Student: The target is GrpE, a nucleotide exchange factor for the chaperone DnaK, from Mycoplasmopsis arginini: MVNFNKFDKVSFEVVEKNNYDIKKTKYYYIWGYDEVDQKVLEILKDGKDISDNEKTLKIKKTLYTLKLLSVKKIDSKTKELIEINEFLKSELGKTNLKNQDQNELIKKYQSELEDLKVKSLIETNKFKEEVIAIQKKAQDAINEHKQKNNDHQEIQIAEARKYALQSFIENLIQPLNNFEKAIIAAEKIDNDVLKNFIIGFNMLYKQVENVLFDFGLTKIIPKIGEMFDPNIHQVYELASSDLEKDTILEVKNIGYKLHDRAIKPALVVVSK

The starting design is a two-helix minibinder: MRSSSSRRESRRARLRRLAELLQAMKVRADVFEVLVGEVTGDPGGPELRREIRRNYREFSPAIEQLIFLLRR

Folding the sequences together gives this model.
Amino acid sequence: MVNFNKFDKVSFEVVEKNNYDIKKTKYYYIWGYDEVDQKVLEILKDGKDISDNEKTLKIKKTLYTLKLLSVKKIDSKTKELIEINEFLKSELGKTNLKNQDQNELIKKYQSELEDLKVKSLIETNKFKEEVIAIQKKAQDAINEHKQKNNDHQEIQIAEARKYALQSFIENLIQPLNNFEKAIIAAEKIDNDVLKNFIIGFNMLYKQVENVLFDFGLTKIIPKIGEMFDPNIHQVYELASSDLEKDTILEVKNIGYKLHDRAIKPALVVVSK
Amino acid sequence: MRSSSSRRESRRARLRRLAELLQAMKVRADVFEVLVGEVTGDPGGPELRREIRRNYREFSPAIEQLIFLLRR
């Protein structure tokens, strides 16, 4: 009984004999590593037990004789290459599973993004319809008042239209300023991913500012040496100086106005 | 006061664009807060992280409420 182990170099001869032909084929394997021809596997059935170095199997009209020609131990270089190949196959398998998991996650996020886009479109259209209805209602009420009205009511209605978003803009300015401060603080961190993210955010911030400016928002930026104006400035502190009384010495905070109305006065230090 | 219609978006279009921009800012701010929590190492340490997170915590719910109002 001949025994050979995993990683042994084995060679076989298979003789196929039928009524017309005899065919001999030699096979060489590193056992347990190389893929074994199906004919060889069929003849061996469940193992490596080869009595007298031969085993014969008849399939249909063909007689197959398997002869074990040699068993040799594998050299150390070939064994090393096999071990490297098995390691690389294992690592490739791990990488493929990770890629598969990542691809599934990407598909999930893509589906969620599409759902959010659809929802956003529906909500945007609903908001548009509500705004149109409210604007029509407000315009109809204004037109009705104009038919009954005097010049005083028309002036008040025009001011209401002009400042309709004041409360919203006032509530928006402070959160935007707070996050801008967070961005400025984060710029101190030397991280490329964060820096790229900050660039994208600053682009959006500028676009928001531009939309707000289109609604009539402007900044109040006092000049040093300018006279204090209580309509657009607020005194933070009085300070002694060589300049005329009520001259602006320092700007503590800029202000904002919506059209002609200061919604946040600039904070200034003025001369005594 | 009135510019030509070819130079300005309608009031309705500007409100829609503002809502879209604020939503994009909100999403980026949420990711930013996570990134700051994961990547802030030693420059300024915990104090810088606390300052950044304090300003985010005031920003995030306020902007979410404003986006909701614009989209109603």

Where does it sit?

Tutor: On a largely helical, hydrophobic surface, from target F168 to F215. All structures and binding effects here are computed, not measured.

Student: First comes M1S's neighbourless site, M1->S, within M1->S/A24->E/L70->I. Binder M1 is free of the target, A24 touches target L204, and L70 touches F168.

Tutor: Predicted binding is about unchanged, so the start remains the incumbent. The pose shifts, E24 still meets L204, and I70 reaches target I134 instead.

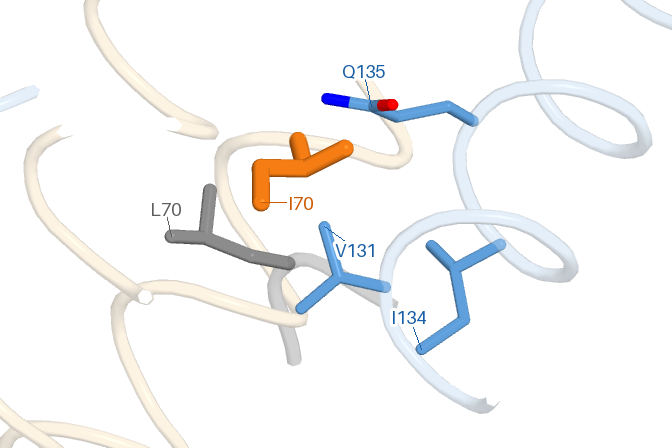
L70->I near target V131, I134 and Q135, with the old binder overlaid on the new pose; old side chains are gray, new ones orange and target residues blue. In every panel, a dashed line is a polar contact in that particular model; some don't hold up in repeat predictions, and the text doesn't count them.

Student: And L21->M/I52->H/R71->E? Binder L21 contacts target Q207 and V208, I52 contacts A185 and A186, and R71 has no partner.

Tutor: This is expected to be a much weaker binder, with no reliable placement. Polar histidine may suit the alanine patch poorly, though no substitution is isolated.

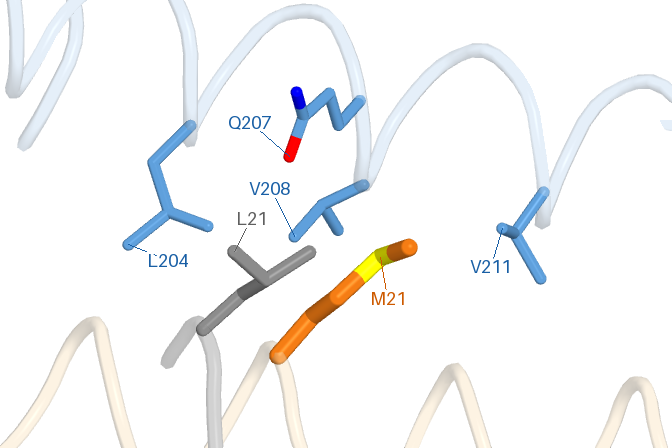
L21->M beside target L204, Q207, V208 and V211.

Student: What about N55->T/Q65->E? Binder N55 lies against target N178 and A182, while Q65 makes no lasting contact.

Tutor: Expect similar binding. In a shifted pose, T55 meets target P175, N178 and F179, and E65 meets F168, but losses elsewhere may offset this.

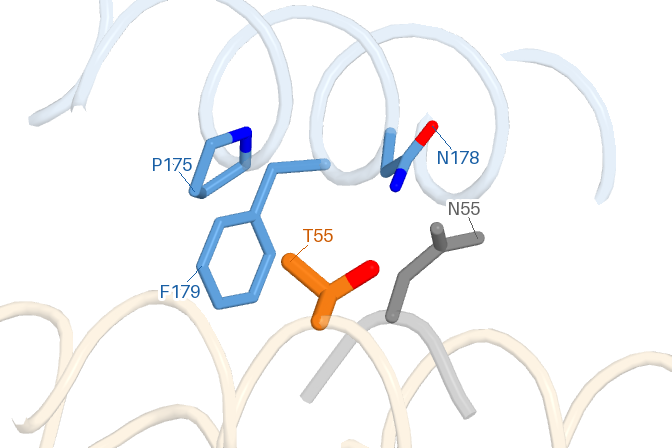
N55->T with target P175, N178 and F179, the old binder overlaid on the new pose.

Student: In V31->A/F59->L/A62->V, binder V31 touches target F197, F59 covers P175, L176 and F179, and A62 touches P175.

Tutor: That design is expected to be a stronger binder and becomes the incumbent. A31 keeps F197, L59 only grazes the target, and V62 reaches F168, N171 and L172. Shrinking one side chain while enlarging its neighbour may let the helix settle better, but the credit is shared.

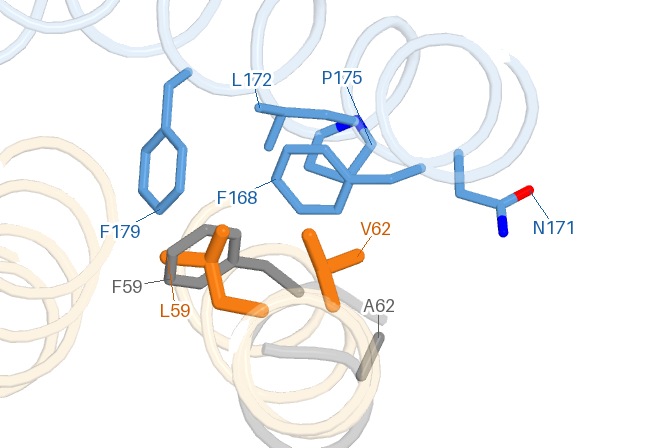
F59->L/A62->V with target F168, N171, L172, P175 and F179, the old binder overlaid on the new pose.

Student: Next is M25->R/V39->I. Binder M25 sits among target F179, F201, L204, Y205 and V208; V39 touches N191.

Tutor: A far weaker binder is expected, and its position is uncertain. Burying arginine's charge in that hydrophobic pocket is the likeliest cause.

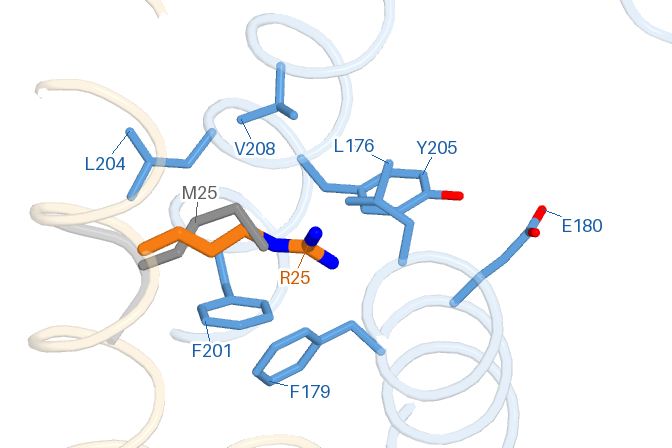
M25->R overlaid on the earlier pose, amid target F179, F201, L204, Y205 and V208.

Student: And R12->N/N55->T? Binder R12 has no partner; N55 now hydrogen-bonds to target N178 and touches F179.

Tutor: Predicted binding holds level. N12 stays free, and T55 trades the hydrogen bonds for packing against P175, N178 and F179, perhaps an even exchange.

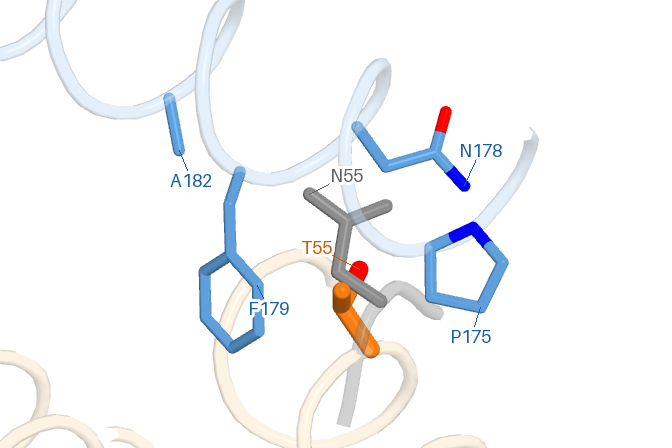
N55->T beside target P175, N178, F179 and A182.

Student: Consider F32->W/L48->F/L66->I. Binder F32 nestles among target A182, A186, L194, F197 and F201; L48 touches A182 and A186, and L66 touches F168.

Tutor: It is expected to be a much weaker binder. W32 retains only L194 and F197, F48 keeps both alanines, and I66 loses contact. Tryptophan may be too large for the pocket, and losing F168 could add to the cost.

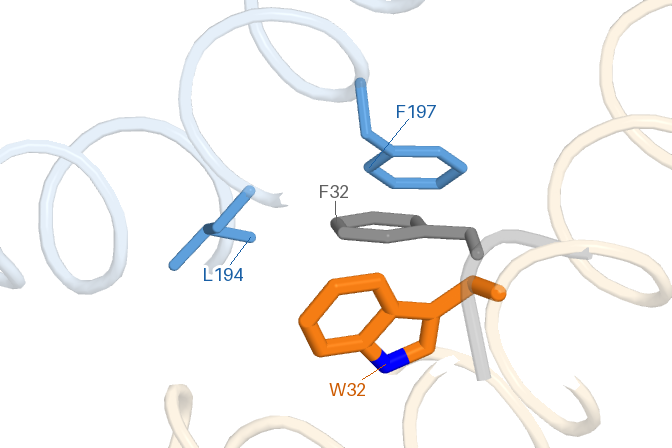
F32->W with target L194 and F197, the old binder overlaid on the new pose.

Student: What of R14->E/L21->F/F32->W? Binder R14 touches target F215 and hydrogen-bonds to the D214 backbone, L21 meets Q207 and V208, and F32 fills its pocket.

Tutor: Again the expectation is a far weaker binder, this time without a dependable pose. The larger rings may crowd the interface, and glutamate could repel D214.

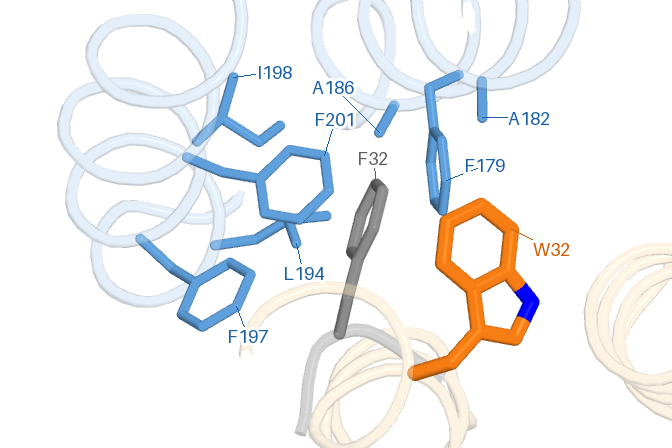
F32->W overlaid on the earlier pose, among target A182, A186, L194, F197 and F201.

Student: Then L48->Y/R72->V? Binder L48 rests on target A182 and A186, and R72 is unengaged.

Tutor: Expect a weaker binder. The pose shifts, Y48 touches only A185, and V72 remains free. Tyrosine probably fits the alanine patch less well than leucine.

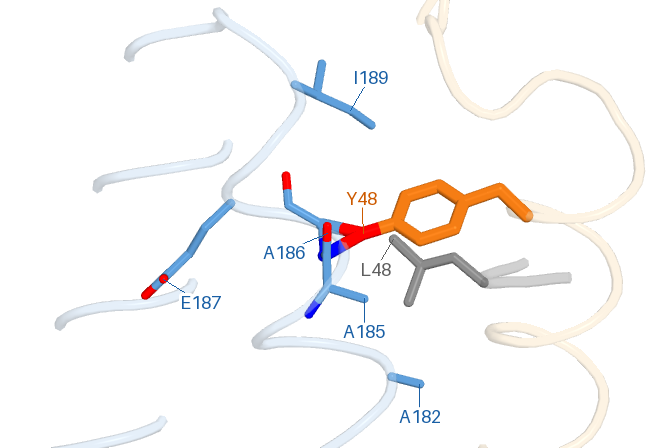
L48->Y near target A182, A185, A186 and I189.

Student: Now F32->D/V39->I/R72->M, changing the binder's pocket phenylalanine, its contact with target N191 and its free last residue.

Tutor: This one is expected to be a much weaker binder. D32 keeps only F197, I39 adds V193, and M72 brushes R161. A short, charged side chain presumably leaves the hydrophobic pocket unfilled.

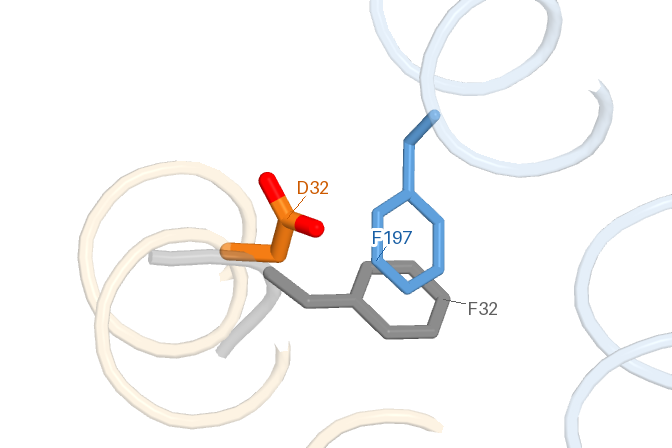
F32->D with target F197, the old binder overlaid on the new pose.

Student: And R57->Y/R72->M? Neither binder arginine has a steady partner.

Tutor: The design is expected to be a stronger binder, and takes over as incumbent. Y57 lies against target L113 and K117, M72 against V131 and Q135, and binder R50 gains Y109. Less polar side chains seem to extend the interface along another helical stretch of the target, though neither substitution is tested alone.

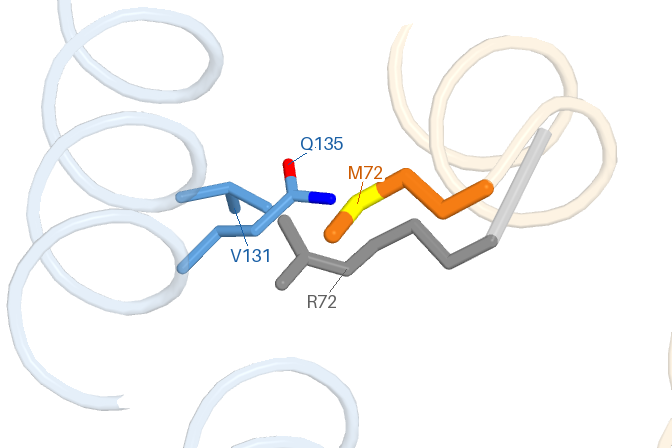
R72->M with target V131 and Q135, the old binder overlaid on the new pose.

Student: How about L21->F/L48->K? Binder L21 now contacts target L204, Q207 and V208, and L48 contacts A182, A185 and A186.

Tutor: A much weaker binder is expected. F21 keeps Q207 and finds V211 but loses L204 and V208, while K48 merely skims A185 and I189. Both hydrophobic patches appear to prefer leucine.

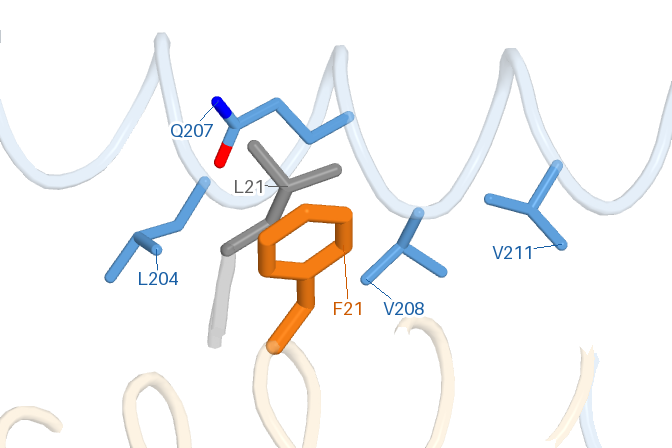
L21->F beside target L204, Q207, V208 and V211.

Student: In L18->F/L22->W, binder L18 touches target F168 and V211, and L22 touches L172 and V208.

Tutor: That is expected to be a far weaker binder. F18 keeps only F168, and W22 has no lasting contact, suggesting too little room for these rings.

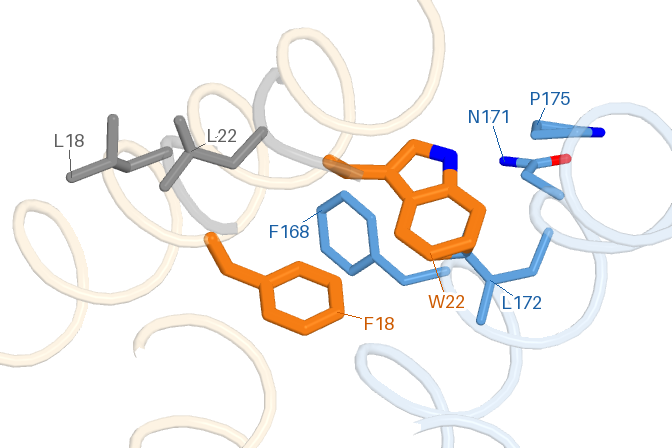
L18->F/L22->W with target F168, N171, L172 and P175, the old binder overlaid on the new pose.

Student: What about R28->S/N55->T/P61->A? Binder R28 lies along target F197, F201 and L204, N55 meets N178 and F179, and P61 touches S120.

Tutor: Predicted binding is comparable, so the incumbent stays. S28 keeps only F201, T55 adds P175 but drops its hydrogen bond, and A61 gains a backbone hydrogen bond to T124. Gains and losses may cancel.

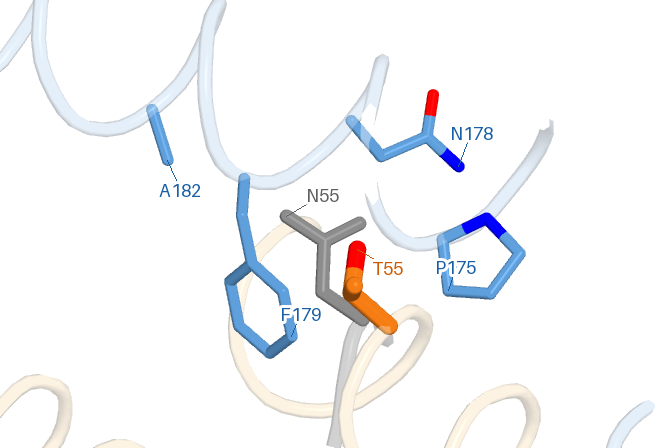
N55->T next to target P175, N178, F179 and A182.

Student: And L22->F/A24->L/N55->Q? Binder L22 contacts target L172 and V208, A24 contacts L204, and N55 hydrogen-bonds to the N178 backbone.

Tutor: Expect a much weaker binder. F22 loses V208, L24 keeps L204, and Q55 touches N178, F179 and A182 without the hydrogen bond. As the pose shifts, binder M25 loses L176, F201 and Y205, so added bulk may be dislodging it.

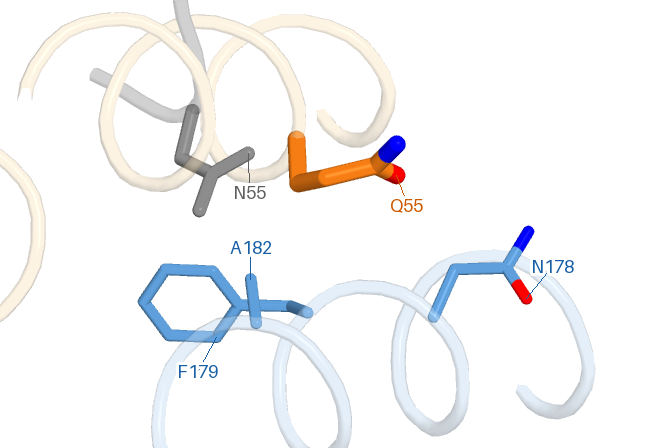
N55->Q beside target N178, F179 and A182.

Student: Which design comes out best?

Tutor: The one carrying V31->A/F59->L/A62->V and R57->Y/R72->M. It is expected to be a far stronger binder than the start, with a confidently modelled interface: MRSSSSRRESRRARLRRLAELLQAMKVRADAFEVLVGEVTGDPGGPELRREIRRNYYELSPVIEQLIFLLRM

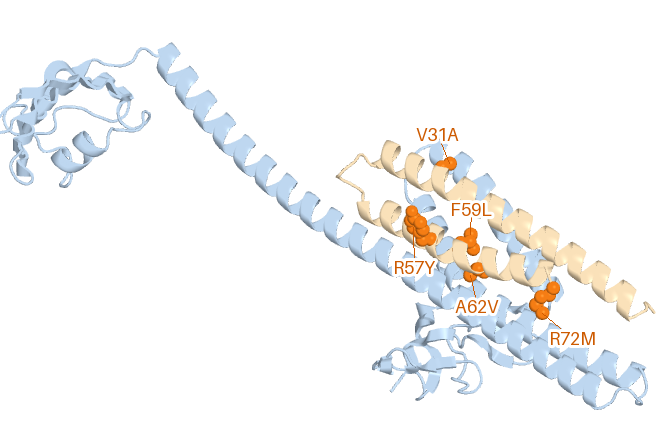
The final complex, target pale blue and binder pale orange, with side chains that differ from the start as orange spheres.

Student: So what does this target want?

Tutor: The predictions favor a closely fitted hydrophobic core: leucines at binder 18, 21 and 22 against target F168, L172, V208 and V211, methionine at 25 by F201 and Y205, phenylalanine at 32 by L194 and F197, and leucine at 48 on the alanine patch. They favor A31, L59 and V62 as a set, and Y57 with M72 to reach target L113 and V131. Binder 55 accepts asparagine or threonine. Avoid charge at 25, 32 and 48, and larger rings at 18, 21, 22, 32 and 48, remembering that these warnings come from combined substitutions.